# Designing a minibinder against a nucleoside phosphorylase domain

Our target is a nucleoside phosphorylase domain-containing protein from a Gammaproteobacteria bacterium.

Target sequence: MKRSDQNETPFLIGVLGGTVTTEDTNHTKTAGSSATPFGEPSAALQNLDMGLANVAFMARHGHPHAIAPHDINYRANLWALYEASVSAIIAIYAVGAIRNDLVIGDIVIPDQIIDYTWGREGSFNAKLGLNHFDFSEPFNAVVRQHLISSAKESGHSVHTTATYGCTQGPRLETSAEIERLRRDGCDLVGMTAMPEAALARELNIPFGGICLIVNAAAGRSDGPIRHQEISLAVARNSANLLDIVGRAARALGDILG

Starting minibinder: DEEVREFDLDDDLEGFFAFDFDVDDNDDDDDYLSVEIYFKGNVYLVVVYYGDDVRAYLFERKR

Predicted complex (target, then binder):
């Protein structure tokens, strides 16, 4: 194989998440239109220096954070990452805790999804043709493995399994809805993992998720709240989460490049 | 080891990338938690909004 097409820094890991911005925080160079056959993505892709790796970053909720979970054009977002030729995607999620051992500020690397969403455009089949792909393991094992090992190598504590219950939003869930999710086997609740995971699978892009617990799910009591202790733990674990992502992106680049 | 300190916000964020963990900005719940992360290289400035409380933390990571 000729190495000239690979002499550039050829490996590009995609990261999906949210942003806040100032006018000067983003110098993404756009070579052409941001439009896709499925409409416009939430934002233009950005090159993001994560210290150990450069990644293609997609602001899932747009800029500023304004697009509600059910209004996101997931197909355009995933297609934009596909056109950028990313070799894997790490998706960053804010979630509520359902499982009893999860507390605000915890980092969780999920391994399963139950989809409770509706009406979201969940397939490229109009362009890619019909595909009945295997989805029994919605998160790619290699991506998960490197997220977990990156956390261990850096000394950051994470939970290494969880089922992500994906709800429609934009309202938060009722306590009865959370009890249903718990009985179904959900450990987390969020609003954006589907159809992202399924669309990535249709594109044959390895996809993994990493979650920050930002609230207790409805009807799940947290006990006494000490804001300063929680704020520091959340701040530390937020920074730890991005450190894990940067390390995993480097490790995935070494393997997939 | 990391170095951690509290930081009062100012407008010295030029050159930082800004990232957040926010569910929905239409929520009026006073106990809602929101996180903004500004980072550049191995330096992370994290702002945590928790109800009316706003706290900022500066971390520097070693590789």
């Amino acid at each position: 194989m000729k190495r000239s097409d690979q002499n550039e820094t050829p490996f590009l890991i995609g990261v999906l998440g949210g942003t806040v911005t100032t006018e000067d925080t983003n110098h993404t160079k756009t070579a052409g239109s941001s439009a896709t056959p499925f409409g416009e993505p939430s934002a233009a892709l950005q090159n993001l220096d994560m210290g150990l790796a450069n990644v293609a970053f997609m602001a899932r909720h747009g800029h500023p954070h304004a697009i509600a979970p059910h209004d996101i054009n997931y197909r355009a977002n995933l297609w934009a990452l596909y056109e950028a030729s990313v070799s894997a995607i790490i998706a960053i999620y804010a979630v509520g805790a359902i499982r009893n051992d999860l507390v605000i500020g915890d980092i969780v690397i999920p391994d399963q999804i139950i989809d409770y969403t509706w009406g979201r455009e969940g397939s490229f089949n109009a362009k890619l043709g019909l595909n009945h792909f295997d989805f029994s393991e919605p998160f790619n094992a290699v991506v998960r493995q490197h997220l977990i090992s990156s956390a261990k190598e850096s000394g950051h504590s994470v939970h290494t399994t969880a089922t992500y219950g994906c709800t429609q939003g934009p309202r938060l869930e009722t306590s009865a809805e959370i009890e249903r999710l718990r009985r179904d086997g959900c450990d987390l609740v969020g609003m954006t993992a589907m159809p992202e995971a399924a669309l990535a699978r249709e594109l044959n892009i390895p996809f993994g998720g990493i979650c920050l617990i930002v609230n207790a799910a409805a009807g799940r009591s947290d006990g006494p709240i000490r804001h300063q202790e929680i704020s520091l733990a959340v701040a530390r674990n937020s920074a730890n989460l991005l450190d894990i992502v940067g390390r995993a992106a480097r490790a995935l680049g070494d393997i997939l490049g | 080891d990391e170095e951690v300190r509290e930081f009062d916000l100012d407008d010295d964020l030029e050159g930082f990338f800004a990232f957040d963990f926010d569910v929905d900005d239409n929520d009026d719940d006073d106990d809602y938690l929101s996180v903004e992360i500004y980072f550049k290289g191995n330096v992370y400035l994290v702002v945590v909004y928790y109800g009316d409380d706003v706290r900022a933390y500066l971390f520097e990571r070693k590789r």

Every structure and outcome here comes from computation, and none from measurement.

## The helix face and the first strand

Round 1 is F16M/F59I in the binder, a change that seems to do nothing for predicted binding. I59 keeps the phenylalanine's contacts with target A235 and R236 but gives up A239, while M16 only grazes target E23. The starting design remains our reference, the design to beat.

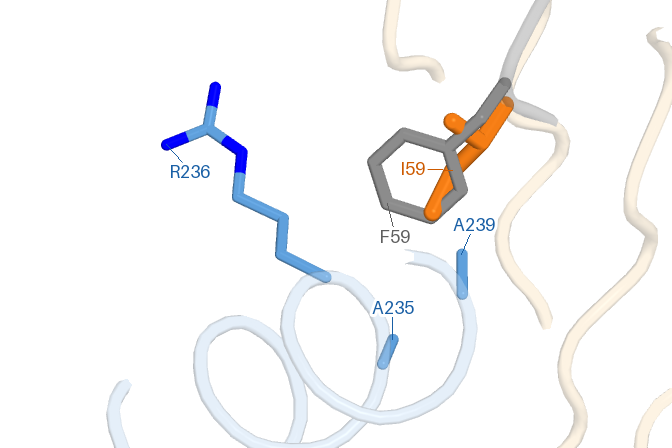
F59I beside target A235, R236 and A239, with the old side chain gray, the new one orange and target residues blue. In every panel, a dashed line is a polar contact in that particular model; some don't hold up in repeat predictions, and the text doesn't count them.

In round 2, D25R/R63G is probably as good a binder as the reference, by prediction. Binder D25 has no steady partner, whereas R25 lies against target V95, L172 and V214 and forms a salt bridge with E173. G63, meanwhile, loses target L52. Gain and loss may cancel, or neither may matter much. We keep the reference.

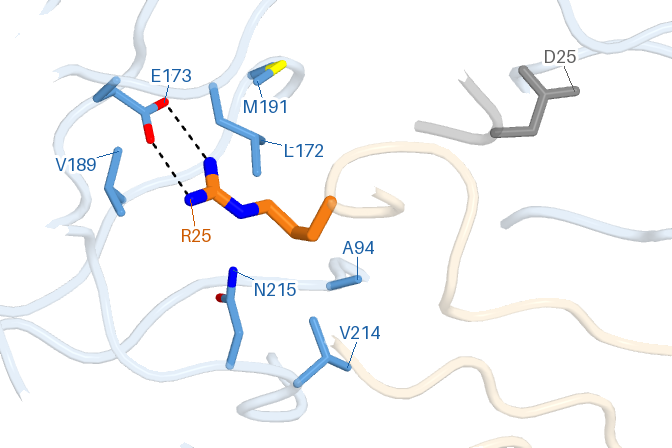
D25R near target L172, E173 and V214, with the old binder laid onto the new pose.

Round 3 brings F17K/V46L/D53L/R61S, which the prediction says may well bind far less tightly. In the reference, binder F17 rests on target T19, L48 and F57, and binder V46 on target A235. The variant cannot be placed reliably. A charge beside that greasy patch or crowding at the helix could be responsible, but we cannot separate the substitutions, and all are dropped.

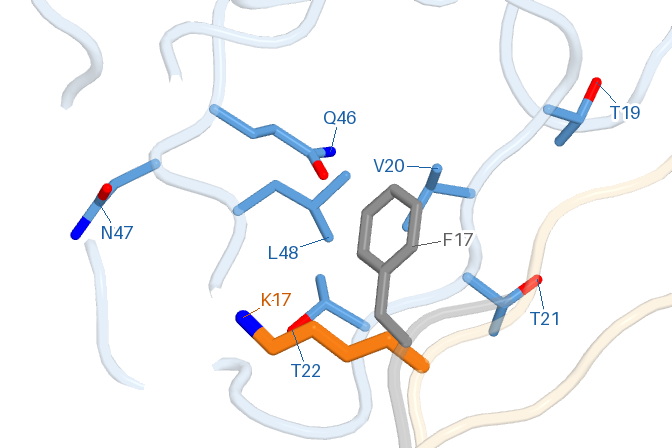
F17K with target T19, V20 and L48.

For round 4, we flag A18Y/D24T/L33V/Y57M as probably much looser in the model. Again, no dependable complex emerges. In the reference, binder A18 meets target V20, L33 meets target V214 and V234, and Y57 lies along target S231, L232 and A235, hydrogen bonding to the L232 backbone. Resizing these side chains together may spoil the fit. The reference stands.

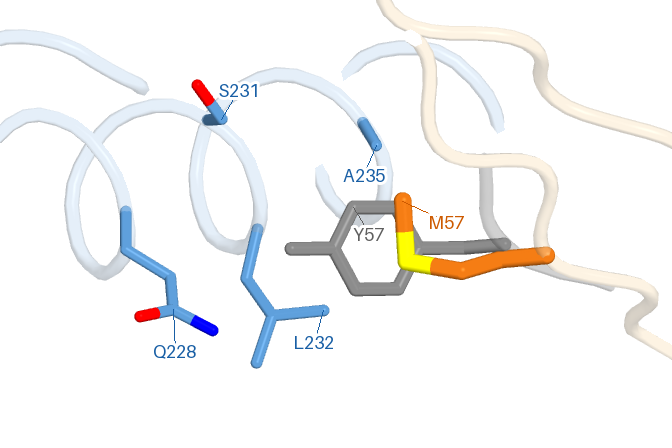
Y57M with target Q228, S231, L232 and A235.

Round 5's R5E/A18K variant probably binds better, according to the prediction. Binder position 5 has no steady contact either way. Position 18 trades its packing against target V20 for a backbone-to-backbone hydrogen bond with target T21, and binder F17 shifts toward target V20 and D49. Notice that the new bond doesn't use lysine's charge, so the gain may come from better strand pairing. Both substitutions enter the reference.

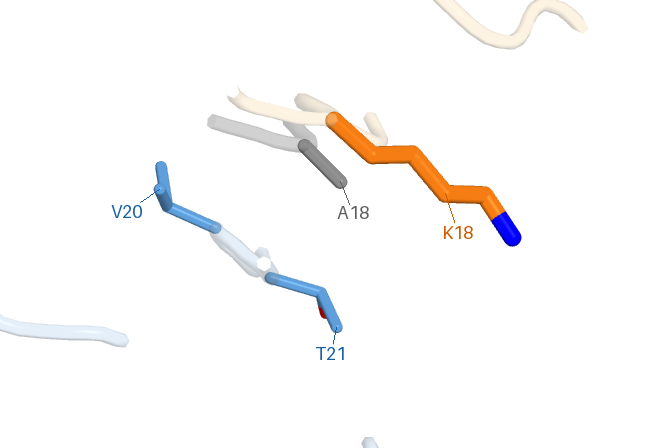
A18K beside target V20 and T21.

In round 6, with F17T/D20E/L33M, the predicted strength of binding grows. Binder F17 spreads over target V20, T22, L48 and D49, while the smaller T17 keeps just T22. E20 retains the backbone bond to target T19 and adds further hydrogen bonding there. M33 holds target V214 and V234 and also reaches I104. Threonine's preference for strands and the reach of the longer side chains could each contribute. This becomes the reference.

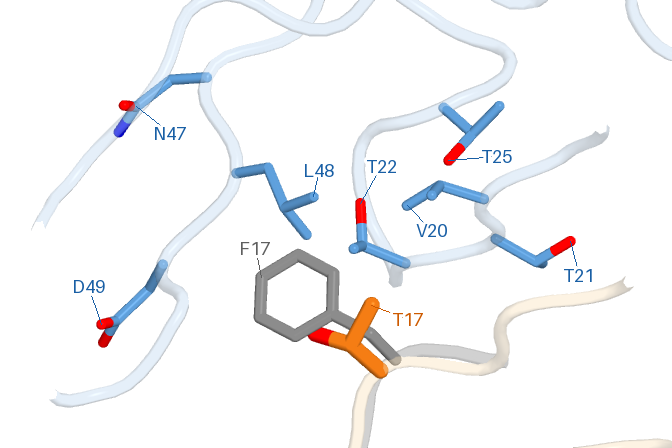
F17T with target V20, T22, L48 and D49.

## The hydrophobic patch and the nearby loops

Round 7 is F19I/G41L/V48I, and this change seems to hurt predicted binding badly. Binder F19 sits against target F57, I92 and L242; I19 keeps L242 and meets V20, but loses the others. L41 merely skims the target, and I48 has the same partners as valine. Binder D22 also loses its salt bridge to target R60. The missing ring is the natural suspect, since isoleucine cannot reach as far, though it isn't tested alone. Nothing carries forward.

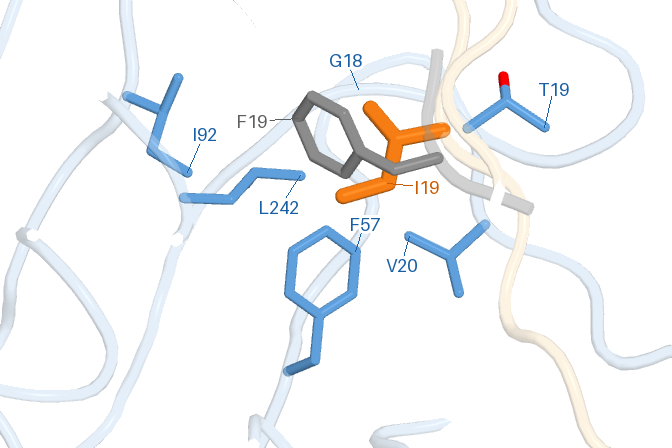
F19I among target V20, F57, I92 and L242.

Against the reference, round 8's E14K/V23I/D25N/Y50I is probably the stronger binder, as modelled. K14 removes a negative charge close to target E23, which may relieve repulsion. I23 stays on target V214, and N25 has no steady partner. I50 keeps target H227 and I230 and adds S231, which now also hydrogen bonds with binder Y57. Charge and shape may both help, and the whole set joins the reference.

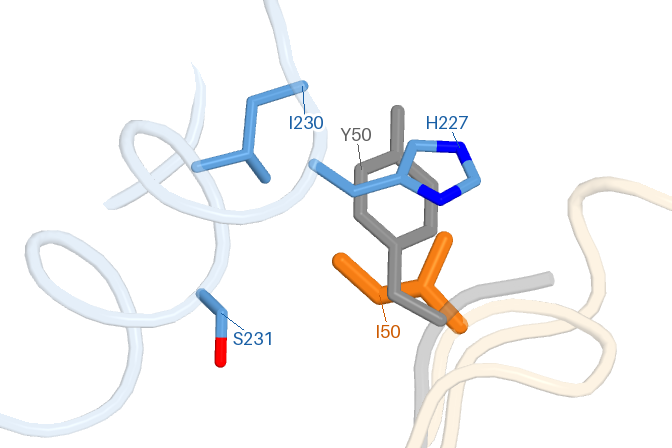
Y50I beside target H227, I230 and S231.

Round 9 gives us E20N/F21L/D24A, which by prediction may well bind as tightly as the reference. N20 preserves the hydrogen bonding to target T19. Binder F21 nestles against target I92, L212, S238 and L241, whereas L21 only brushes that area, and A24 loosens the contact with target M191. The contacts don't explain why these losses cost so little. The reference is unchanged.

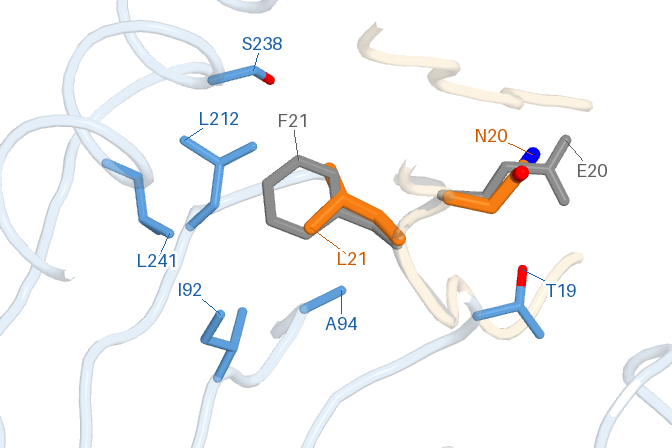
F21L and E20N with target T19, I92, L212, S238 and L241.

In round 10, we flag E2M/D31N as probably indistinguishable from the reference in predicted binding. Neither binder position has a steady contact in the reference, and afterward N31 just grazes target I225. Both appear peripheral, and neither substitution is kept.

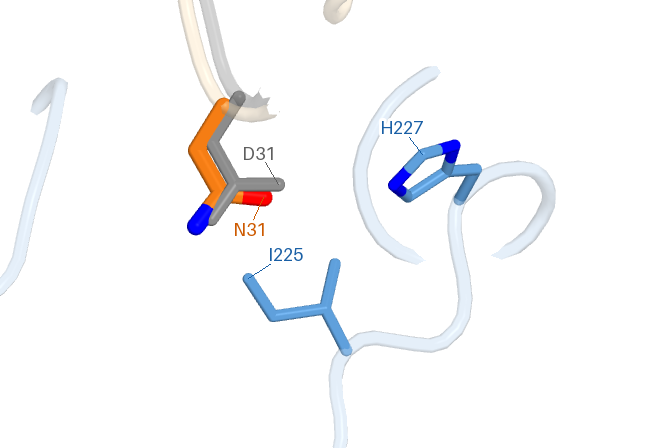
D31N near target I225 and H227.

## Along the target helix

Round 11's E20N/V48Y variant probably binds worse, the prediction says. N20 keeps only the backbone bond to target T19. Binder V48 fits against target S231, V234 and A235; Y48 gains a hydrogen bond to target H227 but leaves A235. Nearby, binder M33 loses target V234, and I50 loses target I230 and S231. Since E20N is tolerated in round 9, the likelier cause is a bulky tyrosine displacing its neighbors. We discard the pair.

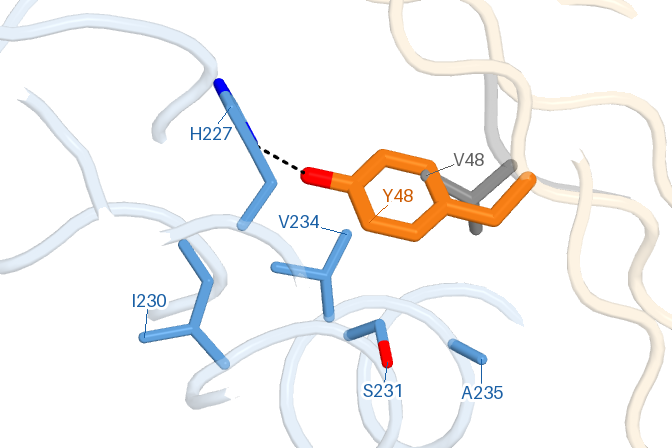
V48Y with target H227, S231, V234 and A235.

With K14Y/Y44F/D53L in round 12, the predicted strength of binding persists. Y14 settles against target E23, and L53 against target H227 and Q228, where their predecessors make only glancing contact. Binder R55, though, loses target Q228. F44 keeps target A239 and D243, suggesting that the tyrosine hydroxyl is dispensable. With no net gain, we keep the reference.

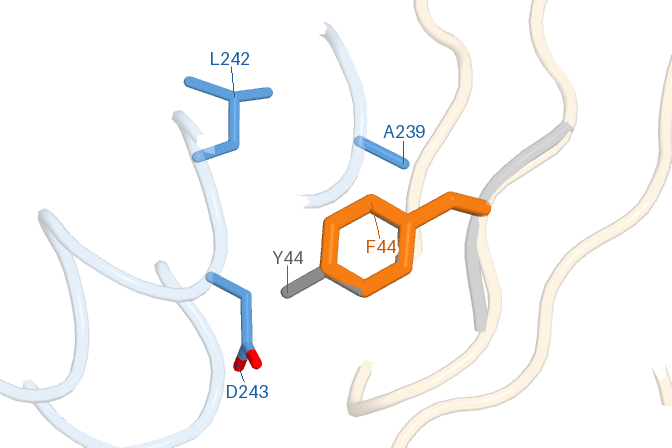
Y44F beside target A239, L242 and D243.

Round 13, F21L/F59I, seems to leave predicted binding where it is. L21 again makes only light contact with target I92, L212 and S238, while I59 covers target A235, R236 and A239 just as phenylalanine does. A smaller hydrophobic side chain appears adequate at both positions, but the reference stays.

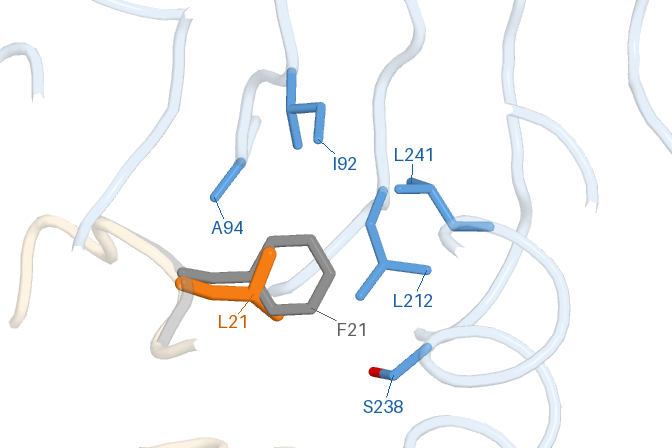
F21L among target I92, L212, S238 and L241.

## Across the binder's sheet and its edges

Compared with the reference, round 14's F19N/V48M/Y57T is probably a far weaker binder, by prediction. It has no trustworthy placement, so we reason from the old contacts. N19 offers a polar amide to hydrophobic target F57, I92 and L242. M48 lengthens a side chain already against the helix, and T57 removes the tyrosine that lies along it and bonds to target S231. Any of these could do harm, and none is kept.

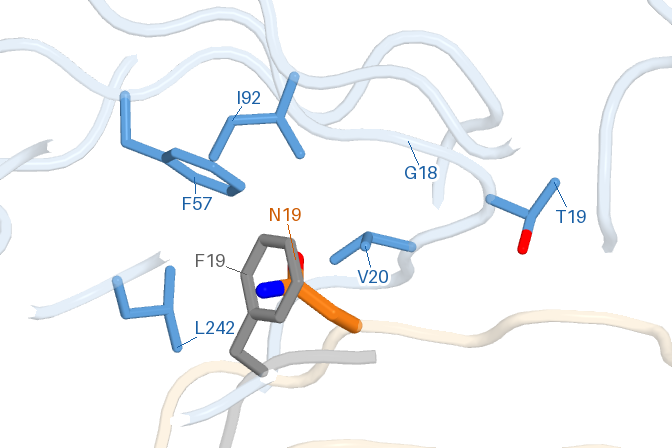
F19N with target F57, I92 and L242.

Round 15 is E20D/D24S/F39H/G41E, which in the model may well bind much less tightly. Binder F39 rests on target L48 and L242; the more polar H39 meets target M50 instead. Binder F19 also slides from target F57 and I92 toward V20, L48 and M50. D20 keeps the backbone bond to target T19, S24 loses target M191, and E41 skims target G51. A rearranged hydrophobic core may explain the drop, though no substitution is isolated. The reference holds.

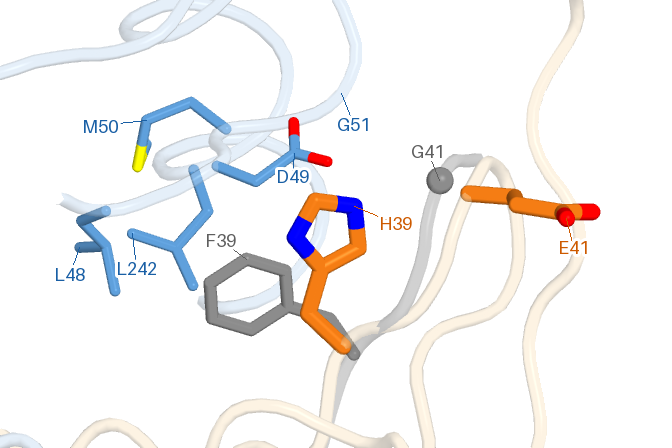
F39H and G41E near target L48, M50, G51 and L242.

For round 16, we flag F21L/R55Y as probably level with the reference in predicted binding. L21 again sits more loosely than phenylalanine. Y55 keeps arginine's partners, target Q228 and S231, and adds H227, while binder Y44, V48 and F59 each shed some helix contact. It looks like an even trade, and we don't adopt it.

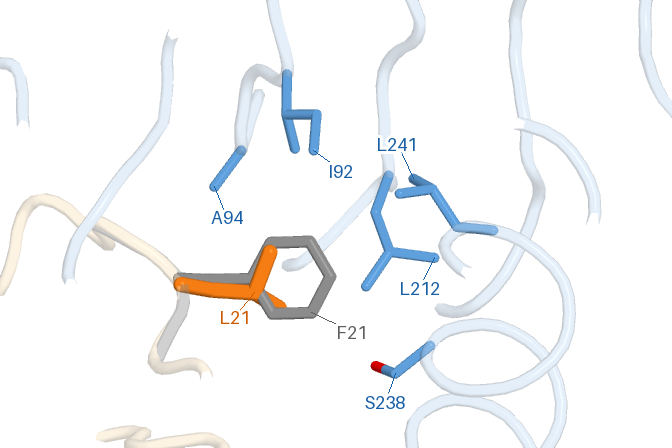
F21L beside target I92, A94, L212 and S238.

Round 17's V46F/F59D/R61P probably binds far worse, as computed. No reliable bound arrangement appears. F46 puts a large ring where valine meets target A235, and D59 puts a charge where phenylalanine covers target A235, R236 and A239. P61 removes the arginine that hydrogen bonds to target N240 and also constrains the backbone. Each is a plausible cause, and all are dropped.

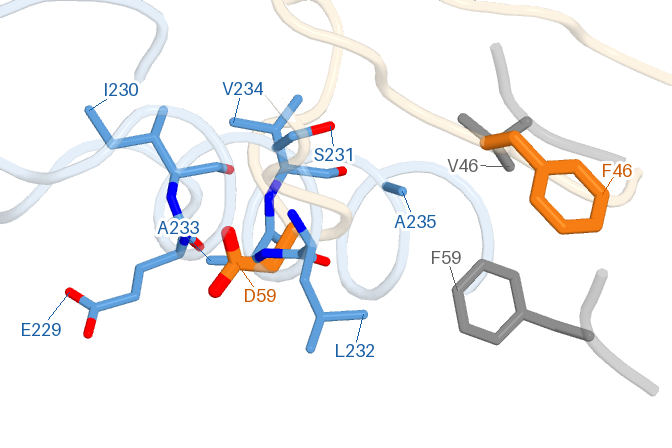
F59D and V46F near target S231, L232 and A235, with the variant laid onto the earlier design's pose.

In round 18, with F16E/F21L/F59I, the predicted strength of binding shrinks sharply. L21 and I59 behave as in round 13, where the pair is neutral against this same reference, so the difference points to F16E, at least in this combination. Yet E16, like F16, only grazes target T21. Binder K62 loses a backbone hydrogen bond to target R247, while D53 gains a hydrogen bond to target H227. These contacts don't explain so large a drop. We keep the reference.

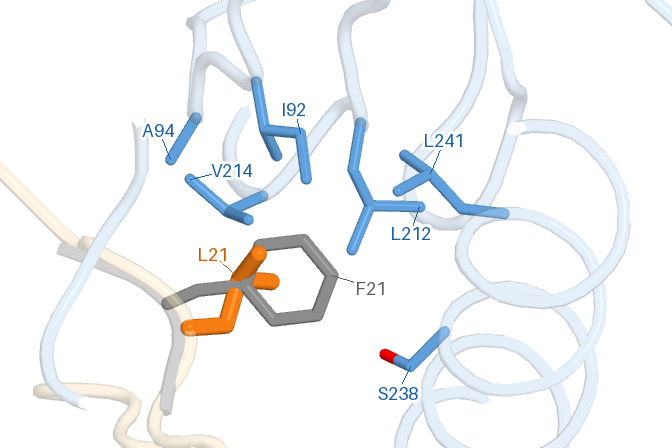
F21L with target I92, L212, V214 and S238.

## The whole interface

The best design is the one from round 8, predicted to bind far better than the start. It carries R5E/E14K/F17T/A18K/D20E/V23I/D25N/L33M/Y50I.

Final sequence: DEEVEEFDLDDDLKGFTKFEFDIDNNDDDDDYMSVEIYFKGNVYLVVVYIGDDVRAYLFERKR

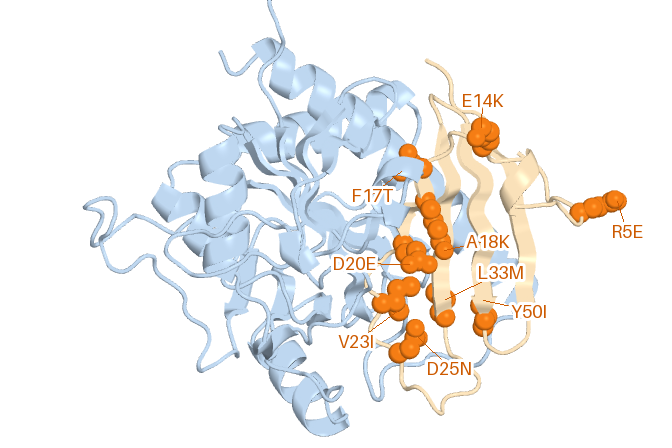
The final complex, with the target pale blue, the binder pale orange and side chains that differ from the start as orange spheres.

So what does this target want? Because substitutions arrive in groups, our answers for single positions are inferences.

First, the predictions favor strand pairing, with the backbones of binder K18 and E20 bonded to target T21 and T19, and threonine alongside at binder position 17. They also favor a hydrophobic center: binder F19 against target F57, I92 and L242, supported by binder I37 and F39. Binder position 21 accepts phenylalanine or leucine, while I23 and M33 cover target V214. Binder D22 supplies a salt bridge to target R60, though it is never varied.

Along the target helix, the predictions favor compact, branched side chains at binder V46, V48 and I50, with tyrosine at 57, an aromatic ring at 44, and phenylalanine or isoleucine at 59.

They disfavor variants that remove the rings at binder positions 19, 39 or 57, enlarge 46 or 48, put lysine at 17, or place an acid at 16 or 59. Extra contacts at the rim often bring no predicted gain, so the priority is to preserve the paired strand, the hydrophobic center and the close fit against the helix.